Student: The target is a DinB family protein from Streptomyces: MSPSLERPPFQADERTALLGWLDLQRQILRWKCEGLSEADAHRSVIPTSPAMTMAGLISHMRWVEHTWLEVLFLGGDKTQNPSLVEMGADADWRTDGSSLRQLLAEYEAQCVRSNEIVAGASLDDVGRHPDFRSSSANLRWMLIHLVEETGRHAGHADIVRELLDGGKGYY

The starting nanobody, numbered sequentially along its chain, is: QVQLQESGGGLVEAGGSLRLSCLGSGLTDSDLQMGWFRQAPGKEREFVASIWWSSGSTNYADSVKGRFTISRDNAKNTVYLQMSSLKPEDTAVYYCAGRDVGSPPVWGQGTQVTVSS

Modelled complex:
């Protein structure tokens, strides 16, 4: 059975390459959740990082995209983002009883909004949130960072999934 | 690495005031959020107030709004919590915390505040 995950075109402009690599990392992260029970999705299996559950990873990545693109890039409202209003450890990793299915739906909705934001802007446009020095990054920088972070957390998801049920993944 | 040291705790009568200080090192130009938490005996640590280091934008727990004020002095690497109209239920160990967005918080050692009736 062939992987359902495909790399972006080898010969692509910068925008197509950046979005294609980001989308691939997003699809890998979602794919690591397929076939996982709701109980296992919330099970903590890394003793030194107990918040790093599969459900926690999905919650975290939703809020990471919201932070960079809705808040830092667009200058949007930070008050709905738990990582930006609460100082408590792991606020954006909390699932508050939400199912993995619901968390995945929220992540997918965020990815759609993220794509709409990127489609409406130049890669050279800078962020505009008055509260954050990181808003001085341009969209190109933010997309590269999102590829990096989503890929890094996909690697964490690989380990968590393998510890839960022996599932291994690649693309 | 950021390091934090609280001071200014003590015993105070209800209705009184107290100013806590949090001296930090490594607090240079970043998206650093600083704040205060408190923990009463047998209770969970709870958020009190926060301030964004760069902009000075603040946030407060409902239980302290109008009574407590967080501020910072960037030149002294210090965050303050001015507490007024103190109540016995404000009795707790107060912790300073700091974090960059996306990083785990760093905690101070705590300073005891005791409000007598």
């Amino acid at each position: 059975m062939s992987p359902s995950l495909e790399r972006p075109p080898f010969q692509a402009d910068e925008r197509t390459a950046l979005l294609g690599w980001l989308d691939l990392q997003r699809q890998i992260l979602r794919w690591k959740c397929e076939g996982l029970s709701e109980a296992d999705a919330h099970r903590s299996v890394i003793p030194t990082s107990p918040a790093m559950t599969m459900a926690g990873l999905i919650s975290h990545m939703r809020w990471v995209e919201h932070t960079w693109l809705e808040v830092l890039f667009l200058g949007g409202d930070k008050t709905q983002n738990p990582s930006l209003v609460e100082m408590g450890a792991d606020a954006d990793w909390r699932t508050d009883g939400s199912s993995l299915r619901q968390l995945l739906a929220e992540y997918e909705a965020q990815c759609v909004r993220s794509n709409e934001i990127v489609a409406g802007a130049s890669l050279d446009d800078v962020g505009r949130h008055p509260d954050f020095r990181s808003s001085s990054a341009n969209l190109r920088w933010m997309l590269i960072h999102l590829v990096e972070e989503t890929g890094r957390h996909a690697g964490h998801a690989d380990i968590v999934r393998e510890l839960l049920d022996g599932g291994k993944g690649y693309y | 690495q950021v390091q934090l040291q609280e001071s200014g705790g003590g015993l105070v009568e209800a209705g009184g005031s107290l100013r806590l200080s949090c001296l930090g090192s490594g607090l240079t130009d970043s998206d650093l959020q600083m704040g205060w938490f408190r923990q009463a005996p047998g209770k969970e640590r709870e958020f009190v107030a926060s301030i964004w280091w760069s902009s000075g934008s603040t946030n407060y727990a409902d239980s302290v709004k109008g009574r407590f004020t967080i501020s910072r002095d960037n030149a002294k690497n210090t965050v303050y919590l001015q507490m007024s109209s103190l109540k016995p239920e404000d009795t707790a160990v107060y912790y300073c915390a700091g974090r960059d967005v996306g990083s785990p918080p760093v905690w101070g050692q705590g300073t005891q505040v005791t409000v007598s009736s």

Tutor: All structures and binding outcomes here are computed estimates, and none has been measured.

Student: What does W52L do in the binder's CDR2?

Tutor: It is predicted to be tolerated, with little change either way. Trp52 packs against the target's Leu84 and Phe132, while leucine keeps Phe132 and trades Leu84 for Asp131. A smaller hydrophobic side chain apparently suffices here. The starting design remains the baseline.

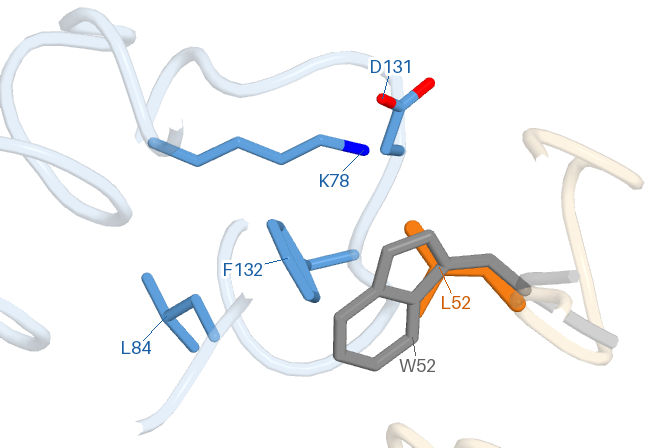
W52L near target Leu84, Asp131 and Phe132, with the old side chain gray, the new one orange and target residues blue. Only one of the repeated predictions is pictured each time, with dashes for its possible hydrogen bonds; the text follows the consensus of the predictions, so the two can differ.

Student: And D31F/W52N?

Tutor: That pair is expected to hurt, so it is dropped. In CDR1, Asp31 hydrogen-bonds to the backbone of target Arg133 and Ser134, and to the Ser134 side chain. Phenylalanine cannot do that, and asparagine gives up the hydrophobic bulk at 52. Either could matter, but the design has no reliable modelled pose.

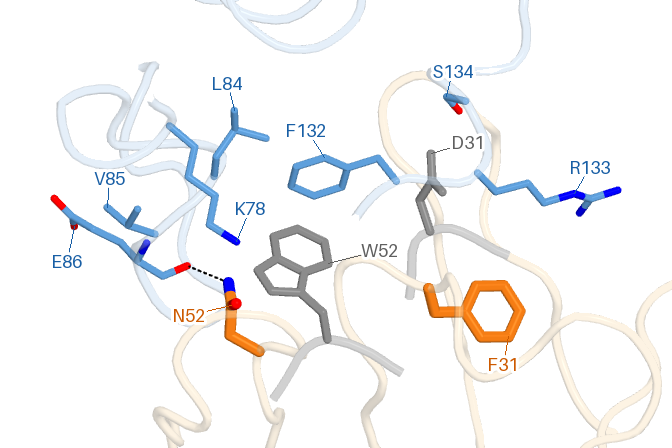
D31F/W52N with target Leu84, Phe132, Arg133 and Ser134.

Student: What about D29E/G35I, both in CDR1?

Tutor: These mutations are expected to reduce affinity, and the baseline stands. Asp29 only grazes target Arg133, as Gly35 does target Met87. Isoleucine might crowd a spot where glycine fits, but with the binder's placement uncertain, contacts cannot settle the cause.

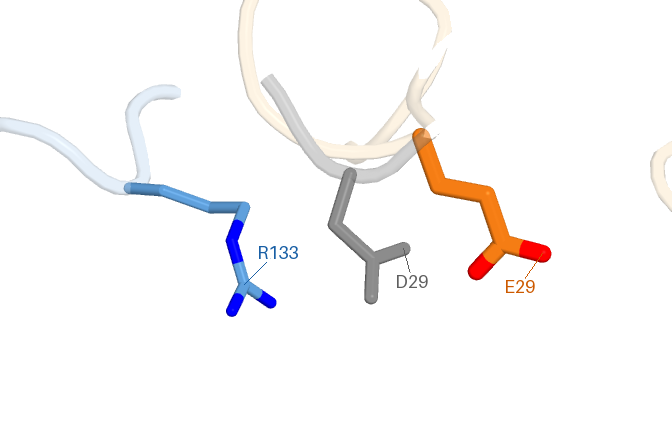
D29E laid onto the earlier pose, beside target Arg133.

Student: How does S55N/A97Q fare?

Tutor: It is predicted to be damaging and is set aside. Ser55 in CDR2 touches and hydrogen-bonds to target Asp131, while Ala97 in CDR3 just brushes target Met87. Both replacements are larger and may fit poorly, though no dependable pose emerges to show it.

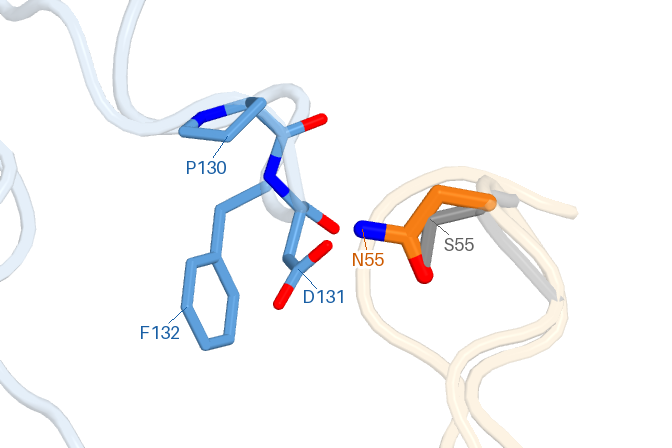
S55N laid onto the earlier pose, near target Pro130, Asp131 and Phe132.

Student: What happens with V101L in CDR3?

Tutor: Leucine is expected to enhance affinity. Val101 rests on target Phe132, whereas Leu101 reaches Thr67 and Leu72 in a helical part of the target. The extra length probably lets it bury more nonpolar surface. This design becomes the baseline.

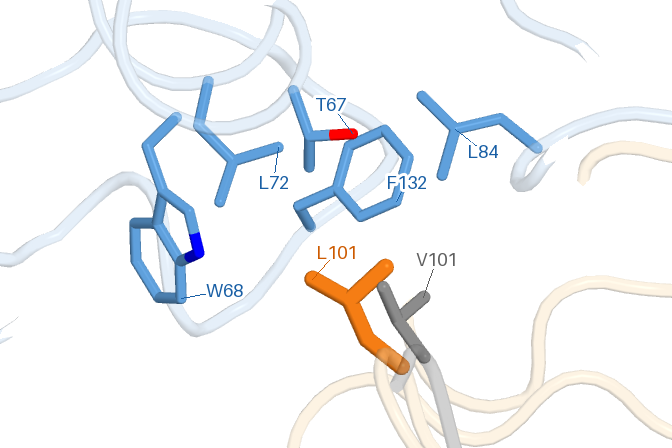
V101L among target Thr67, Trp68, Leu72 and Phe132.

Student: And S54R/P105L on top of that?

Tutor: Together they are expected to help, and both carry forward. Ser54 in CDR2 has no lasting target contact, but arginine lies against the target's Phe132 and Arg133, so added packing may outweigh the neighboring positive charges. In CDR3, residue 105 shifts from target Ala89 to Met87. Binder Phe47 and Leu101 lose contact with target Glu86 and Thr67, respectively. Neither mutation can be credited alone.

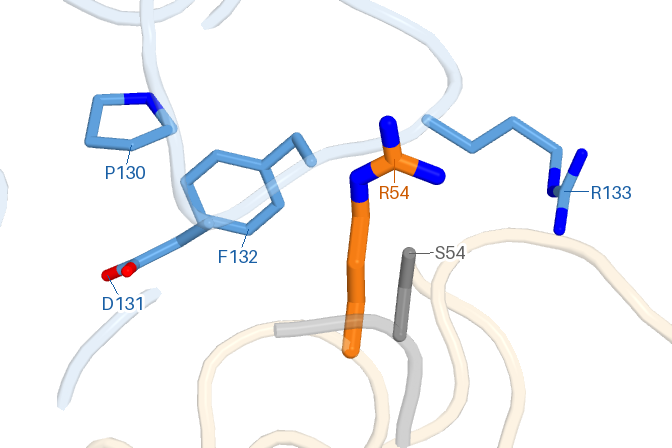
S54R beside target Asp131, Phe132 and Arg133.

Student: What does S55G do?

Tutor: It is predicted to be advantageous and joins the baseline. The serine side chain is gone, but the Gly55 backbone hydrogen-bonds to target Asp131 and the backbone of Pro130. Binder Gly56 also bonds to Asp131, and Trp52 to the target's Leu84 backbone, although Asp31 stops packing on target Arg133. Glycine's flexibility plausibly lets CDR2 settle around the aspartate.

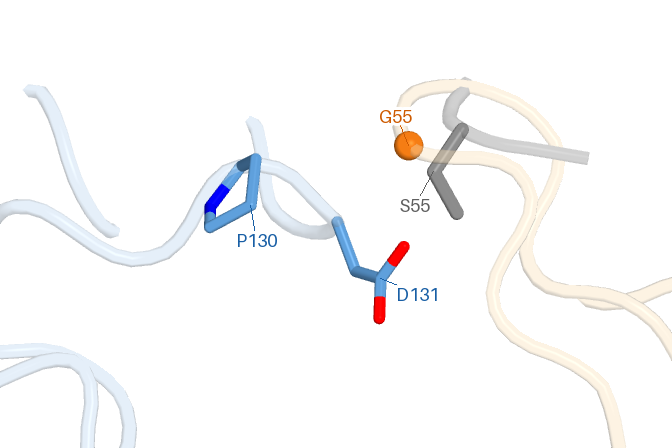
S55G next to target Pro130 and Asp131.

Student: How about W52R/R54F?

Tutor: The combination is expected to reduce affinity, so neither is kept. Arg52 retains the hydrogen bond to the target's Leu84 backbone, but loses the packing there and brings positive charge near target Lys78. Phe54 covers target Pro130 through Arg133, yet the backbones of binder residues 55 to 57 all lose their bonds to Asp131. Repulsion and a disturbed loop may both contribute.

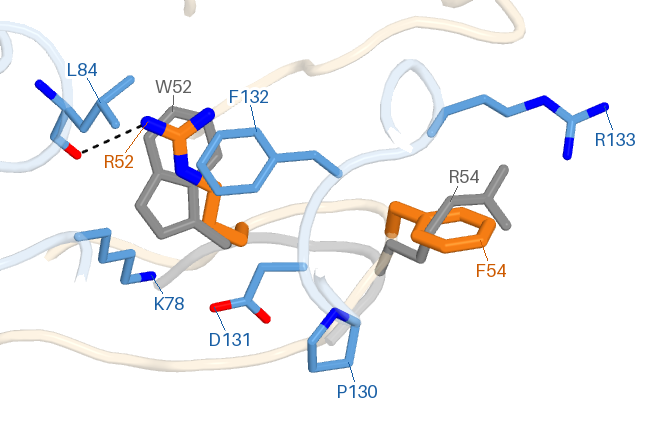
W52R/R54F with target Lys78, Leu84 and Pro130 through Arg133.

Student: What comes of R99I in CDR3?

Tutor: It is expected to hurt badly, leaving the baseline unchanged. Arg99 hydrogen-bonds to the backbone of target Ser83, whereas isoleucine only packs on target Met87. Binder Ser57 also loses its backbone bond to target Asp131, and Leu101 leaves target Leu84. The position may suit a long, positively charged side chain better than a branched, oily one.

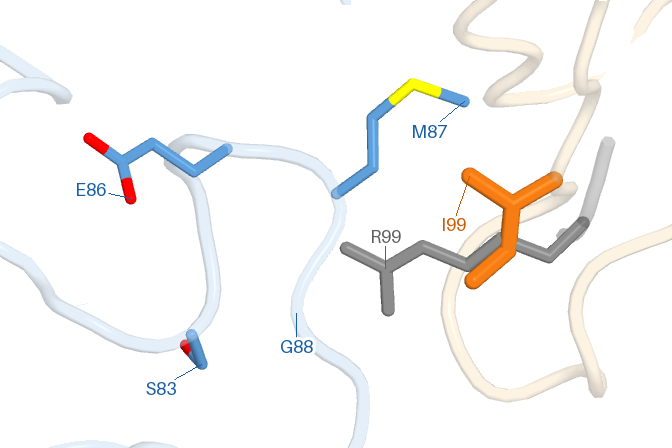
R99I near target Ser83, Glu86 and Met87.

Student: And W52Y?

Tutor: Tyrosine is expected to enhance affinity, giving a new baseline. Like tryptophan, it contacts target Asp131 and Phe132 and hydrogen-bonds to the Leu84 backbone, but it packs on Lys78 instead of Leu84. Binder Ser30 gains a backbone bond with target Arg133, while Leu101 loses target Leu84 and Phe132. A slimmer ring with a polar tip seems to suit this partly polar site.

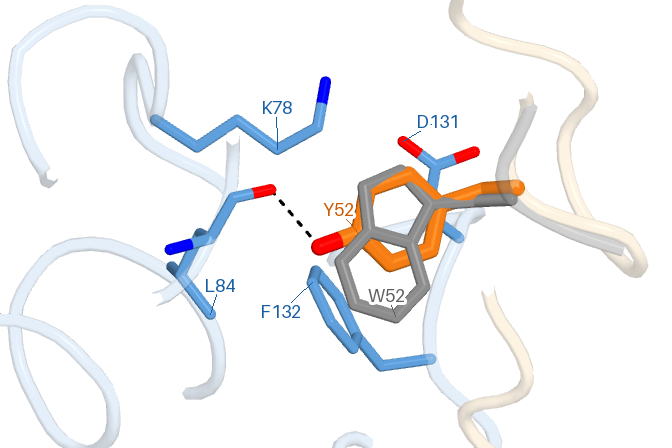
W52Y among target Lys78, Leu84, Asp131 and Phe132.

Student: What about D31N/Y52Q?

Tutor: That design is predicted to be highly damaging and is not adopted. Asn31 preserves the hydrogen bonds to target Arg133 and Ser134, but lacks the charge and packs less. Gln52 loses the target's Lys78 and the bond to Leu84. Backbone bonds from binder Ser30, Gly56 and Ser57 disappear too. The missing charge, the missing ring or both could be responsible.

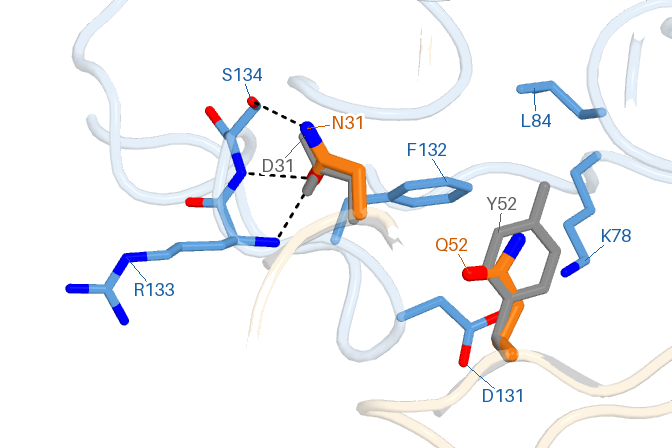
D31N/Y52Q with target Lys78, Leu84 and Asp131 through Ser134.

Student: How does D31F/A97W turn out?

Tutor: It is expected to reduce affinity sharply, and the baseline stays. Phenylalanine again removes the side chain that bonds to target Arg133 and Ser134, while tryptophan adds great bulk where alanine scarcely reaches target Met87. No trustworthy pose is found, so these explanations remain guesses.

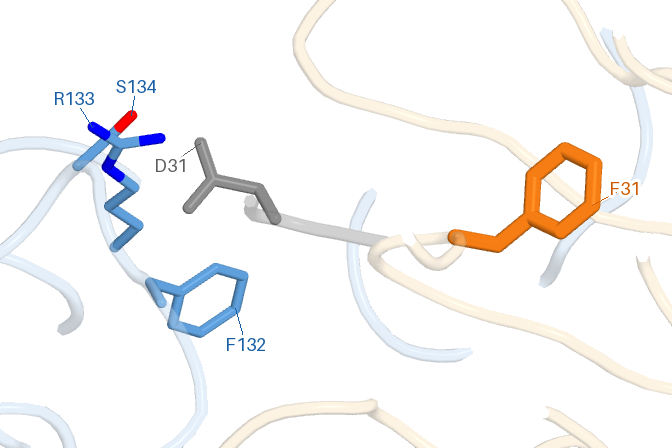
D31F laid onto the earlier pose, by target Phe132, Arg133 and Ser134.

Student: And D31R/Y52T?

Tutor: This pair is expected to hurt a great deal and is discarded. Arg31 touches target Arg133 but makes none of the aspartate's hydrogen bonds, and Thr52 keeps only target Asp131. Binder Arg54 moves from the target's Phe132 and Arg133 to Pro130, and Asn59 picks up target Val85. The binder appears to shift once both anchors change.

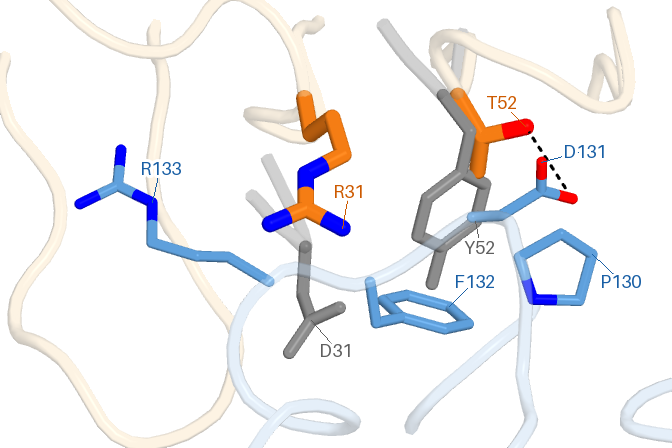
D31R/Y52T with the old binder laid onto the new pose, near target Pro130 through Arg133.

Student: What does R99K/L105P do?

Tutor: It is predicted to be advantageous, and both mutations enter the baseline. Lys99 packs on target Met87, as Arg99 does by this stage, and keeps the positive charge that isoleucine lacked. Residue 105 returns to proline and to target Ala89, while binder Phe47 loses Met87. Proline may steady CDR3, but the contacts do not explain the gain or say which mutation supplies it.

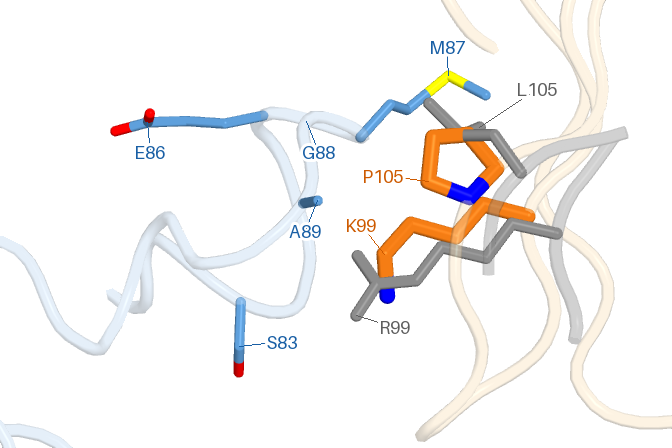
R99K/L105P near target Ser83, Met87 and Ala89.

Student: What about D31P by itself?

Tutor: Proline is predicted to be severely damaging, so Asp31 stays. It cannot reproduce the hydrogen bonds to target Arg133 and Ser134, and no credible pose results. This single mutation points to the importance of position 31, though proline could also distort CDR1.

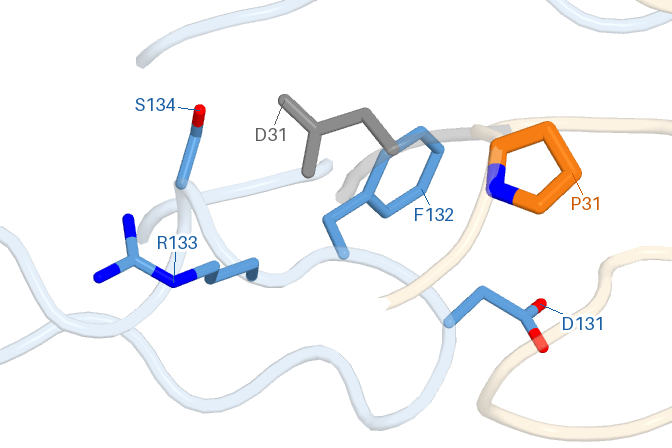
D31P laid onto the earlier pose, beside target Phe132, Arg133 and Ser134.

Student: And G55M?

Tutor: Methionine is expected to reduce affinity, and glycine is retained. Met55 packs on target Pro130 and Asp131 and keeps its own backbone bond to Asp131, but binder Gly56 and Ser57 lose theirs. Even with a new bond from binder Arg54 to the Pro130 backbone, the loop shape that glycine allows seems worth more.

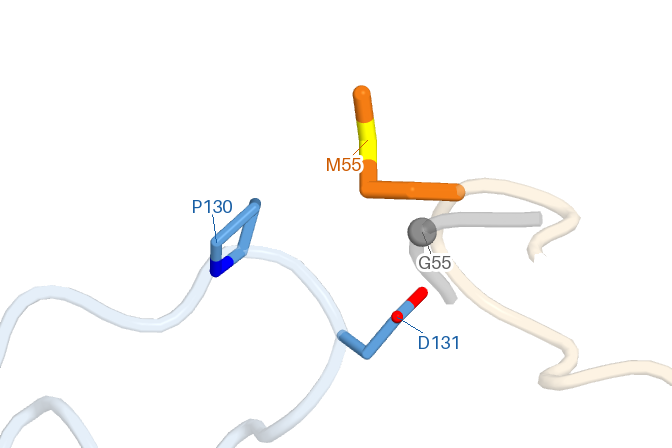
G55M against target Pro130 and Asp131.

Student: What happens with S57H in CDR2?

Tutor: It is expected to hurt, so the baseline holds. Ser57 hydrogen-bonds to target Lys78 and Asp131, engaging the aspartate through its backbone as well. Histidine merely packs on Asp131, suggesting that a small hydroxyl fits between these charged residues better than a ring.

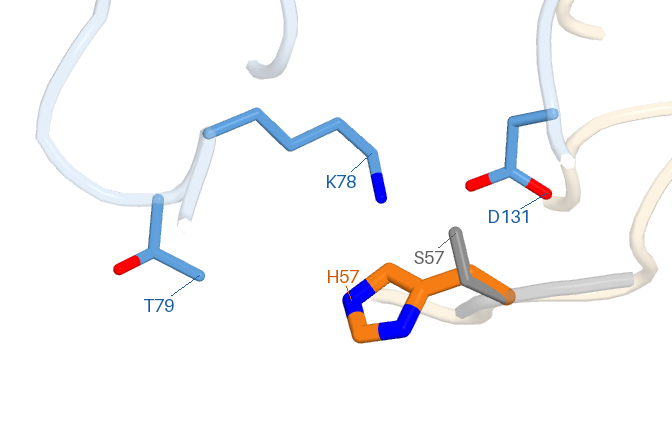
S57H near target Lys78 and Asp131.

Student: Which design is best overall?

Tutor: The one carrying W52Y/S54R/S55G/R99K/V101L, with position 105 back at its original proline. It has a confidently modelled interface and is predicted to bind far better than the start: QVQLQESGGGLVEAGGSLRLSCLGSGLTDSDLQMGWFRQAPGKEREFVASIYWRGGSTNYADSVKGRFTISRDNAKNTVYLQMSSLKPEDTAVYYCAGKDLGSPPVWGQGTQVTVSS

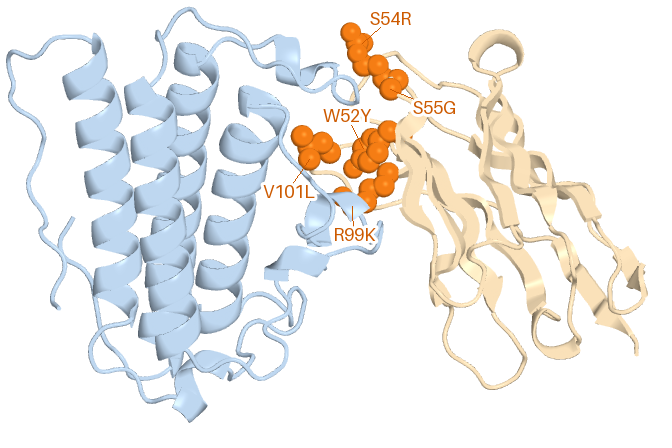
The whole final complex, with the target pale blue, the binder pale orange and side chains that differ from the start as orange spheres.

Student: So what does this target want from a binder?

Tutor: The predictions favor a hydrogen-bonded grip on the target's Asp131 to Ser134 stretch. Binder Asp31 holds Arg133 and Ser134, while flexible Gly55, Gly56 and small, polar Ser57 surround Asp131. Position 52 does best with tyrosine, spanning the target's Lys78, Leu84 and Phe132, though tryptophan and leucine are workable. Arg54 adds packing, but its benefit is never isolated.

Around target Met87, which binder Gln33, Phe37 and Ser50 also contact, the predictions favor a long, positive side chain at 99, with lysine paired with Pro105 faring best. At 101 they prefer leucine to valine, reaching target Thr67.

They argue against proline at 31, methionine at 55, histidine at 57 and isoleucine at 99. Other replacements of Asp31, polar nonaromatic residues at 52 and added bulk at 35 or 97 also look unfavorable, though that evidence comes only from paired mutations.